The target is an HPt domain-containing protein from Erysipelotrichales, and the chain shown here may be one domain of a longer protein. HPt domains are best known for relaying phosphoryl groups in bacterial signalling.

Target sequence: MMNVKECYEMFGGNYEEIMRLLMTEARVIKYLLKFRKDTCMQELTKALKEERYEDAFRYAHTLKGVSTNLMMERLVVSSCELTEALRHNETDVEDLYNNVKEDYDLIIEAIRCLEEE

The site is a helical face with loop residues at its edges. It has a strong basic character, from R20, R27, K30 and K34. Among these lie the greasy side chains of L21, L22, F35 and V66, with M23 and M71 in loops. Y31 offers an aromatic ring, T62, T68 and N69 add polar groups, and D38 is an acidic residue in a loop.

The binder is a 65-residue helical minibinder. It meets the site with its third helix, its fourth helix and the loop between them.

Starting sequence: MDYKKFFEVAKKLPVDSSLYSRLVSIAESEGFSREEREELLEIAERLPIDNPYLIEFLKLVNSPV

Predicted starting complex, target first:
Amino acid sequence: MMNVKECYEMFGGNYEEIMRLLMTEARVIKYLLKFRKDTCMQELTKALKEERYEDAFRYAHTLKGVSTNLMMERLVVSSCELTEALRHNETDVEDLYNNVKEDYDLIIEAIRCLEEE
Amino acid sequence: MDYKKFFEVAKKLPVDSSLYSRLVSIAESEGFSREEREELLEIAERLPIDNPYLIEFLKLVNSPV
């Protein structure tokens, strides 16, 4: 069974800061499960595939906001880079999207391991 | 606890009028009881996780004074 500290270490988050904010691991787990149920990443992926770049910007910006609130520092960096590229109307963003997806997938895998056992 | 700042943040939260009235009532009571603090934390759990005032709200609720 993975604990909350190991979960944050796996996905490159700031465990000390999220614990300072939320005070208990039980509350951190509640917010991580809410993150897992959020559809923003799926909508970002869809928007980019459909070349809906205004929507993609909004979803990337939302993902940056979520990751900032939950102290997911790797995802904050990658989502910020994608957000800024889209803000400046860059459309050749596949590498930036792949960085976001990599950081996002680490979080989802960590949450899956946290829920097991 | 900075109750003026608490009130300013509460105004910006996406809450209905009944919930907003509860937040104002708690802020006016000067000092959070243990039960009131838990109530505020439960309210925070209902907020969108991308809300830009979520961190500041939580910091105010969990302030030691």

All structures and binding effects described here are computed, not measured, and experiments could disagree with them.

## Mutant 1: N62->H

N62 sits near the end of the binder's helix 4. Its side chain hydrogen-bonds to the backbone of the target's L21 and rests against M23. The mutation puts an aromatic ring in place of a short amide.

The change is predicted to be harmless, with no real gain, and the parent sequence stays as it was. H62 hydrogen-bonds to the backbone of both R20 and L21 and touches the side chains of L21 and M23. Histidine is also polar, which probably lets it stand in for asparagine, but the extra contacts bring no computed benefit.

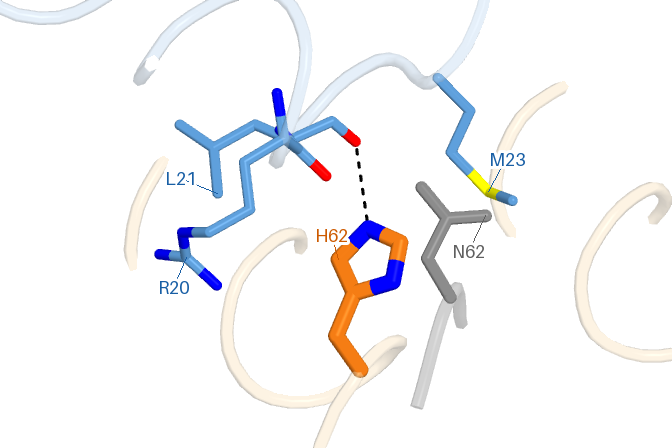
Close-up of N62->H, with the old side chain in gray, the new one in orange and the target's R20, L21 and M23 in blue. Here and below, any dashes link polar atoms that lie close in one sampled model; the discussion ignores those that don't recur across predictions.

## Mutant 2: L54->I

L54 is at the start of the binder's helix 4, where it lies against the target's N69. Isoleucine has the same number of carbons but branches closer to the backbone.

Predicted affinity falls, so L54 stays. I54 has only a marginal contact with N69. Since size and greasiness are matched, the likely cause is shape: the isoleucine seems to fill this spot less well.

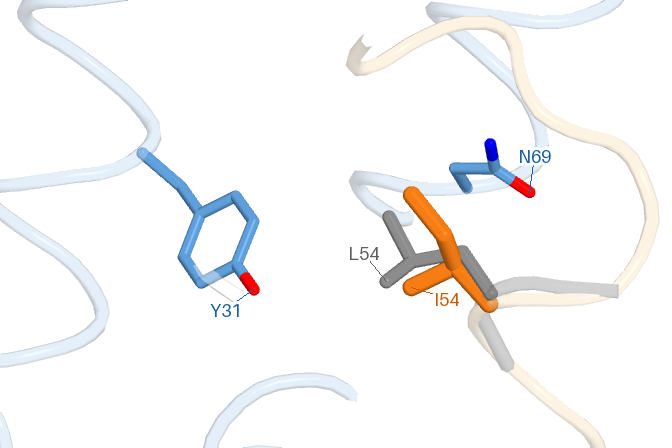
Close-up of L54->I, with the target's Y31 and N69.

## Mutant 3: I55->L

The next residue along helix 4, I55, touches the target's L21 and N69. This mutation is the reverse swap, isoleucine to leucine.

It is computed to be favorable, and L55 joins the parent sequence. L55 keeps both contacts and adds M71. Elsewhere in the binder, R37 and L41 now reach the target's M23, and E45 lies against R27. Again only the shape of the side chain differs, so a better fit is a reasonable inference, though the contacts don't show which change matters most.

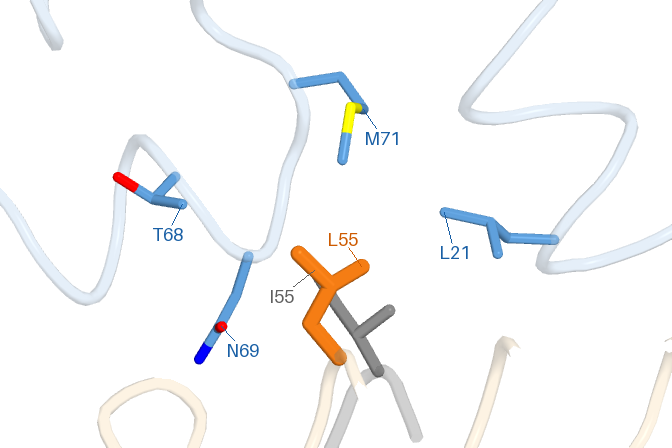
Close-up of I55->L, with the target's L21, T68, N69 and M71.

## Mutant 4: L55->V

The new L55 is now exchanged for valine, which is smaller but still greasy. In the parent sequence, L55 touches the target's L21, N69 and M71.

Binding is predicted to stay about level, and the parent sequence keeps its leucine. V55 holds on to L21 and N69 but loses M71, while the contacts of R37 and L41 with M23, and of E45 against R27, disappear. D50 gains V66. A compact greasy residue seems to be enough here, and the M71 contact alone can't account for the gain that came with leucine.

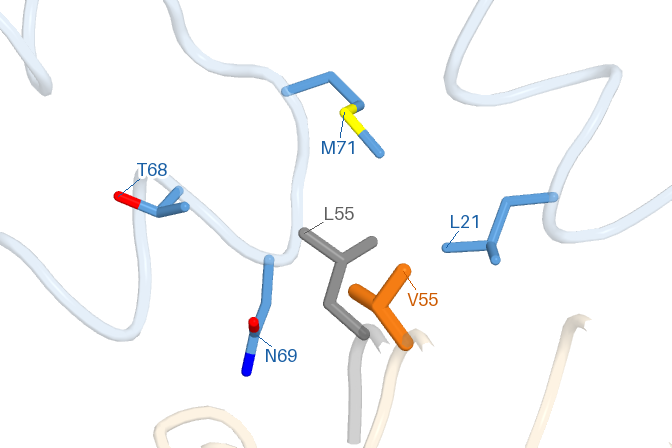
Close-up of L55->V, with the target's L21, T68, N69 and M71.

## Mutant 5: L54->E

Back at position 54, the leucine that lies against the target's N69 is replaced by glutamate, which is negatively charged.

The mutation is predicted to be very harmful, and it is dropped. E54 turns to the target's Y31, touching it and forming a hydrogen bond. The binder's L47 also gains a backbone hydrogen bond to K34, but I49 loses its contact with Y31 and R37 loses M23. The likely reason is polarity: a charged group replaces a greasy one, and the new hydrogen bonds don't appear to make up for it.

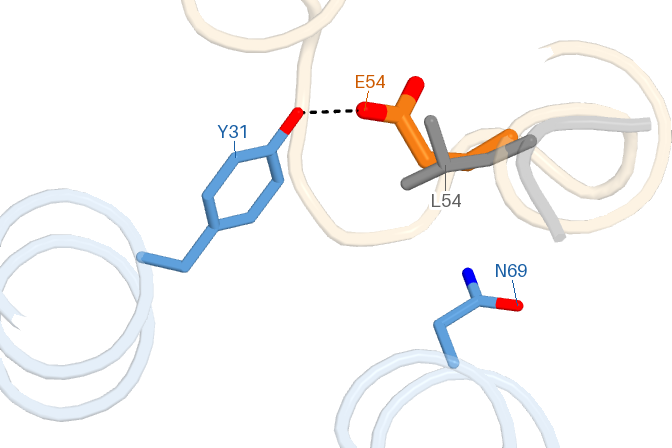
Close-up of L54->E, with the target's Y31 and N69.

## Mutant 6: A44->Q

A44 is on the binder's helix 3, and its backbone hydrogen-bonds to the target's Y31. The mutation swaps a very small side chain for a long polar one.

Predicted affinity drops steeply, and A44 is retained. The model no longer settles on a reliable bound arrangement, so there are no new contacts to interpret. Glutamine's added bulk is the simplest suspect, but that remains a guess.

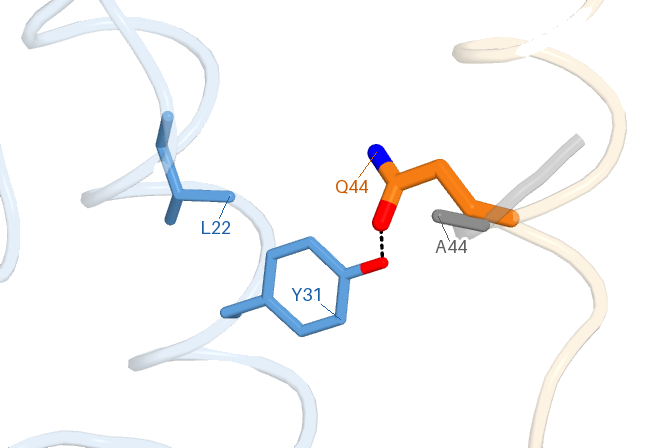
Close-up of A44->Q, with the target's L22 and Y31.

## Mutant 7: I49->W

I49 lies in the loop between helices 3 and 4. Its side chain nestles among the target's Y31, K34, F35, D38 and V66, and its backbone hydrogen-bonds to N69. Tryptophan is far larger, and aromatic.

The mutation is predicted to impair binding, and the parent sequence is unchanged. W49 keeps the backbone hydrogen bond and most of its neighbors and gains L70, but it loses Y31. On helix 3, the backbone hydrogen bonds from A44 to Y31, and from E45 to Y31 and K34, are lost as well. The large side chain probably fits only by disturbing the helix beside it.

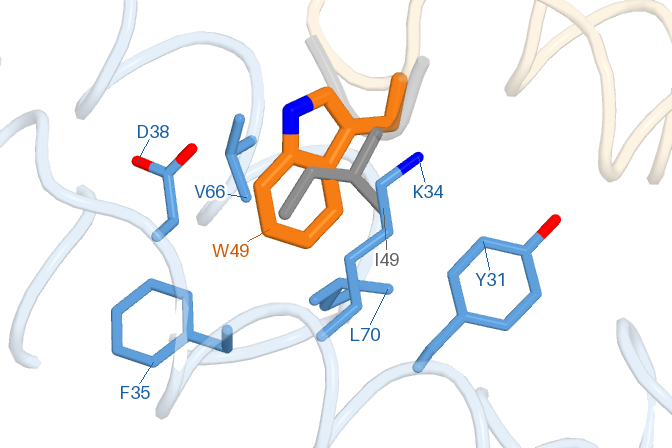
Close-up of I49->W, with the target's Y31, K34, F35, D38, V66 and L70.

## Mutant 8: L47->M

L47 comes just before I49 in the same loop, at the margin of the interface, with only a slight contact to the target's K34. Methionine is also greasy, but more flexible.

The swap is computed to be neutral, and leucine remains. M47 has no lasting contact with the target. Around it, R34 gains M23, L55 trades L21 for T68, and N62 loses M23. One greasy side chain replacing another at the margin would be expected to matter little.

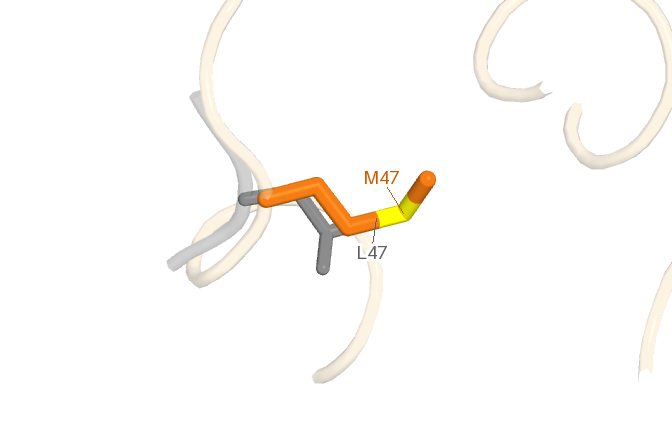
Close-up of L47->M, where no target residue is close enough to be drawn.

## Mutant 9: N62->Q

Position 62 comes up again, this time with glutamine, which has the same amide as asparagine on a longer side chain. N62 hydrogen-bonds to the backbone of the target's L21 and touches M23.

This mutation is predicted to improve binding, and Q62 is carried forward. It keeps the hydrogen bond and the M23 contact and adds the side chain of L21. L41 also gains L22, while L55 moves from L21 to T68. The extra length, with the amide preserved, is a plausible reason. Histidine reaches L21 and M23 too without a predicted gain, so those contacts are not the whole story.

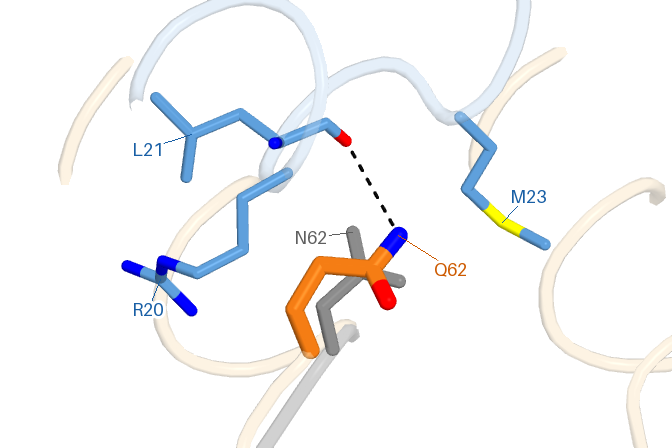
Close-up of N62->Q, with the target's R20, L21 and M23.

## Mutant 10: E38->N

E38, on the binder's helix 3, forms a salt bridge with the target's R27. Asparagine is shorter and has no charge.

Predicted affinity barely moves, and the parent sequence keeps E38. N38 still holds R27, now through a hydrogen bond. A polar link seems to serve about as well as a charged one here.

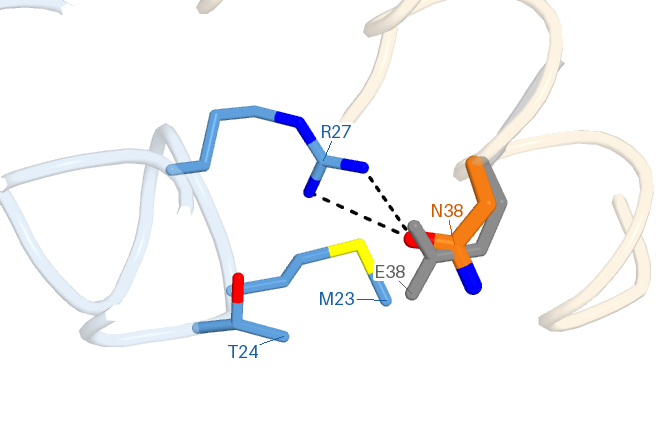
Close-up of E38->N, with the target's M23, T24 and R27.

## Mutant 11: A27->G

A27 is on the binder's helix 2, away from the interface, and has no lasting contact with the target. The mutation removes its only side-chain carbon.

It is predicted to be helpful, and G27 enters the parent sequence. G27 doesn't touch the target either, and elsewhere L41 loses L22 and K59 loses L21. The contacts therefore don't explain the gain. Glycine usually makes a helix more flexible, which gives no obvious reason to expect an improvement.

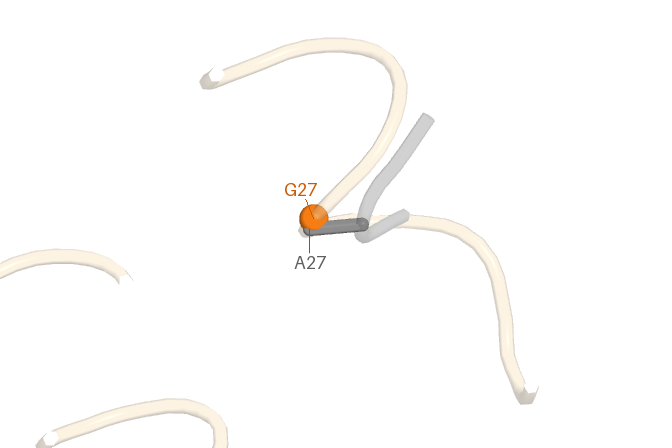
Close-up of A27->G, where no target residue is close enough to be drawn.

## Mutant 12: D50->Y

D50, in the loop next to I49, rests against the target's T62. Tyrosine removes the negative charge and adds a large ring.

The result is predicted to be no better and no worse, so aspartate stays. Y50 also rests against T62. The position seems to tolerate both the extra size and the loss of charge.

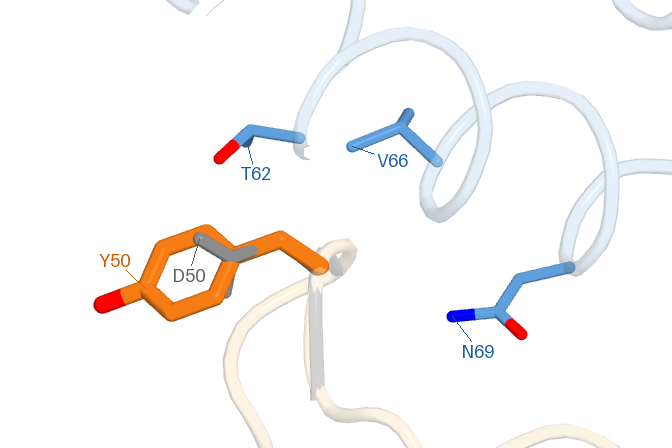
Close-up of D50->Y, with the target's T62, V66 and N69.

## Mutant 13: L41->F

L41 is on the binder's helix 3, against the target's M23 and R27. Phenylalanine is greasy too, but bulkier and flat.

The mutation is computed to be unfavorable, and L41 is kept. F41 holds M23 and R27 and adds L22, yet E45 loses both its salt bridge and its packing with R27. L55 exchanges N69 for L21. The larger ring may be crowding its neighbors, at the cost of a charge pair.

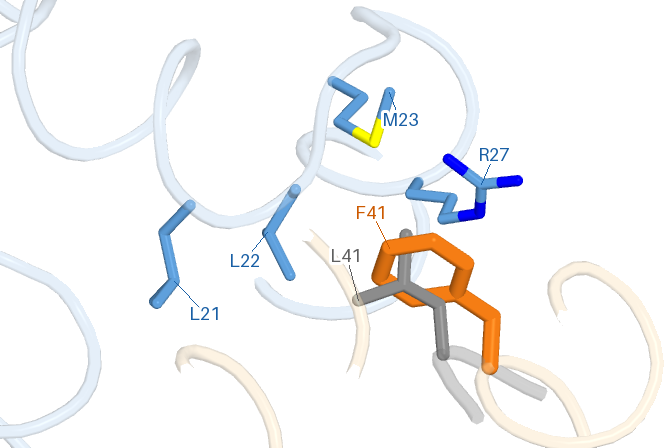
Close-up of L41->F, with the target's L21, L22, M23 and R27.

## Mutant 14: E38->N

The same mutation as in mutant 10 returns, now in a parent sequence that also carries G27. E38 still forms its salt bridge with the target's R27.

Once more the effect on predicted binding is negligible, and glutamate remains. N38 again replaces the salt bridge with a hydrogen bond to R27. The agreement between the two backgrounds supports the idea that a polar side chain is sufficient here.

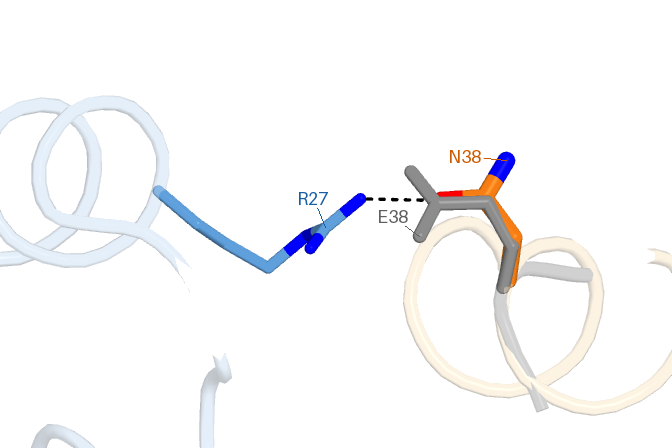
Close-up of E38->N in the later parent sequence, with the target's R27.

## Mutant 15: N51->H

N51 is the last of the contacting loop residues before helix 4. It meets the target through its backbone, which hydrogen-bonds to N69. Histidine brings a ring to a side chain that makes no listed contact.

Predicted affinity declines, and N51 stays. The backbone hydrogen bond survives, so the contacts at this position don't explain the loss. Elsewhere, L41 gains L22 and E45 loses its backbone hydrogen bond to Y31, which may be part of the reason.

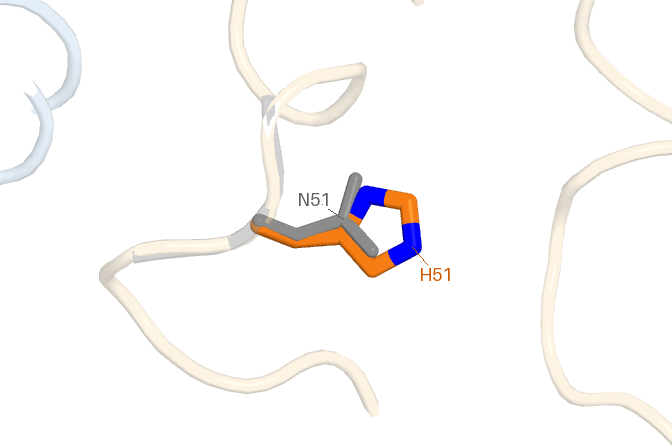
Close-up of N51->H, where no target residue is close enough to be drawn.

## Mutant 16: N51->Q

Glutamine now takes the same position, keeping the amide of N51 and lengthening the side chain. The backbone hydrogen bond to the target's N69 is again the contact at stake.

The mutation is predicted to be harmless, and the parent sequence is not altered. Q51 keeps the hydrogen bond. Glutamine is chemically close to asparagine, which probably explains why it is accepted more readily than histidine.

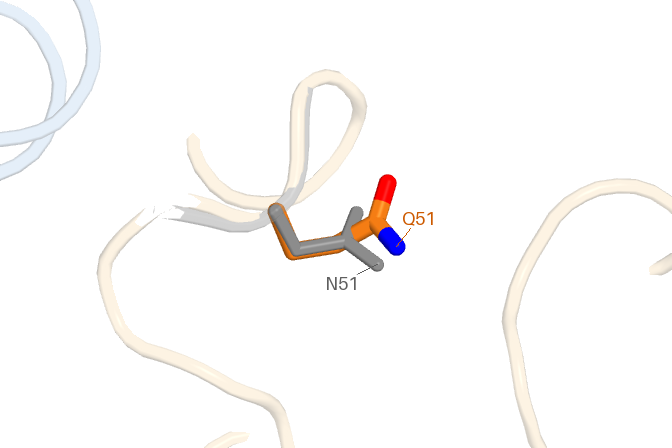
Close-up of N51->Q, where no target residue is close enough to be drawn.

## Mutant 17: L58->N

L58, in the middle of the binder's helix 4, lies against the target's L21 and L22. Asparagine is smaller and polar, so it is an unlikely partner for two leucines.

Even so, predicted affinity is essentially unchanged, and L58 remains. N58 has only faint contact with L21 and L22. Other binder residues move in: K59 touches L21, L41 touches L22 and E38 touches M23. These may compensate for the lost greasy contact.

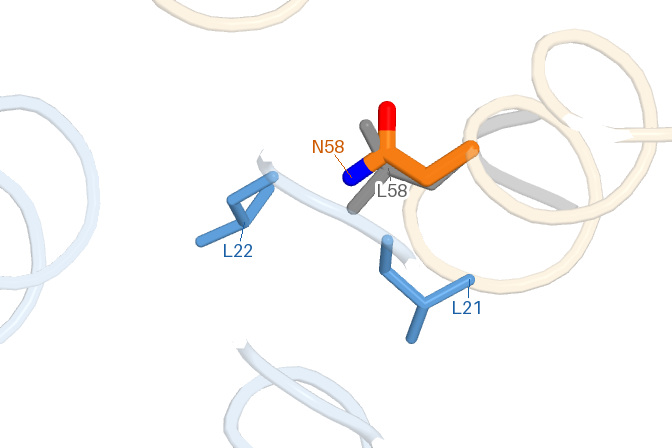
Close-up of L58->N, with the target's L21 and L22.

## Mutant 18: L55->F

At position 55, leucine touches the target's T68, N69 and M71. Phenylalanine is greasy but considerably larger.

Predicted affinity falls heavily, and L55 is kept. F55 reaches L21, Y31 and L70 and keeps N69, but loses T68 and M71. In the loop, I49 loses its backbone hydrogen bond to N69, and D50 leaves T62 and comes close to D38, which has the same negative charge. R37 also loses M23, while L47 gains a backbone hydrogen bond to K34. The ring is probably too big for this spot and disturbs the loop beside it.

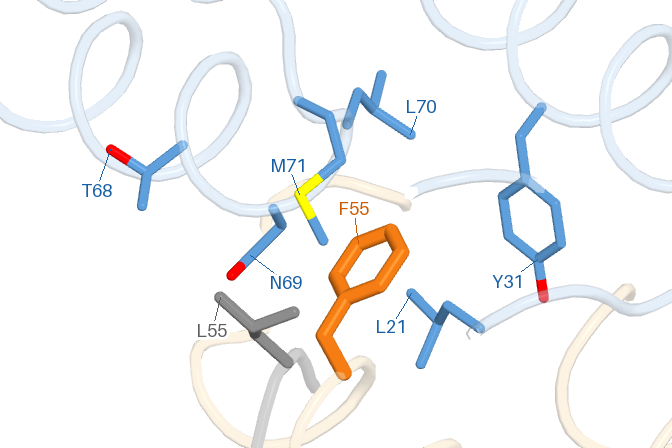
Close-up of L55->F, with the target's L21, Y31, T68, N69, L70 and M71.

## The best design

The best design is the parent sequence as it now stands, the start plus I55->L, N62->Q and A27->G. Its predicted affinity is far above that of the starting design, and the model is confident in its interface.

Final sequence: MDYKKFFEVAKKLPVDSSLYSRLVSIGESEGFSREEREELLEIAERLPIDNPYLLEFLKLVQSPV

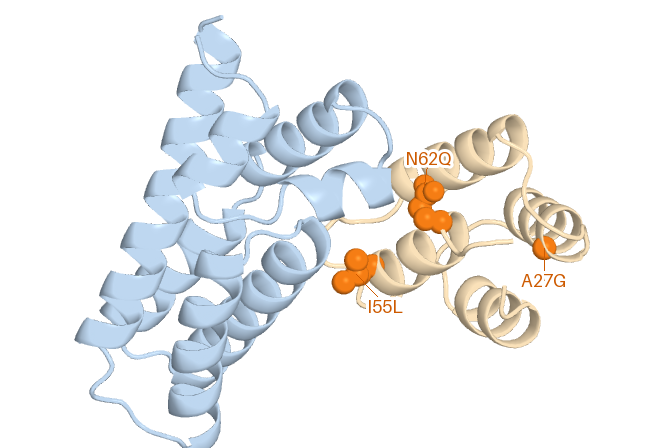
The whole final complex, with the target in pale blue, the binder in pale orange and the side chains that differ from the start as orange spheres.

## What this target wants from a binder

The predictions favor a greasy core that fits closely, with polar and acidic groups around it. At the start of helix 4, position 54 calls for leucine: isoleucine is predicted to be worse and glutamate much worse. Position 55 takes leucine or valine, while isoleucine is predicted to be weaker than leucine and phenylalanine is strongly disfavored. In the loop, I49 sits among Y31, K34, F35, D38 and V66, and tryptophan is too much for it. On helix 3, leucine is preferred to phenylalanine at 41, and alanine to glutamine at 44.

The basic residues call for acidic or polar partners. E45 pairs with R27 and K30 in the final model, though no mutation tests it directly. Position 38 faces R27 and accepts either glutamate or asparagine. At 62, a side chain that hydrogen-bonds to the backbone of L21 suits the site, and glutamine is predicted to be better than asparagine, with histidine no better than asparagine.

Some positions are more forgiving. D50 can become tyrosine, L47 methionine and L58 asparagine with little predicted change. Position 51 accepts glutamine but not histidine. The benefit of glycine at 27 has no visible cause at the interface, so it is a weak basis for a general rule.

What to avoid, on these predictions, is added bulk at 41, 44, 49 and 55, and charge at 54. New contacts are also a poor guide on their own: the larger rings at 41, 49 and 55 all gain some, yet each is predicted to bind less well, and each comes with contacts lost elsewhere in the binder.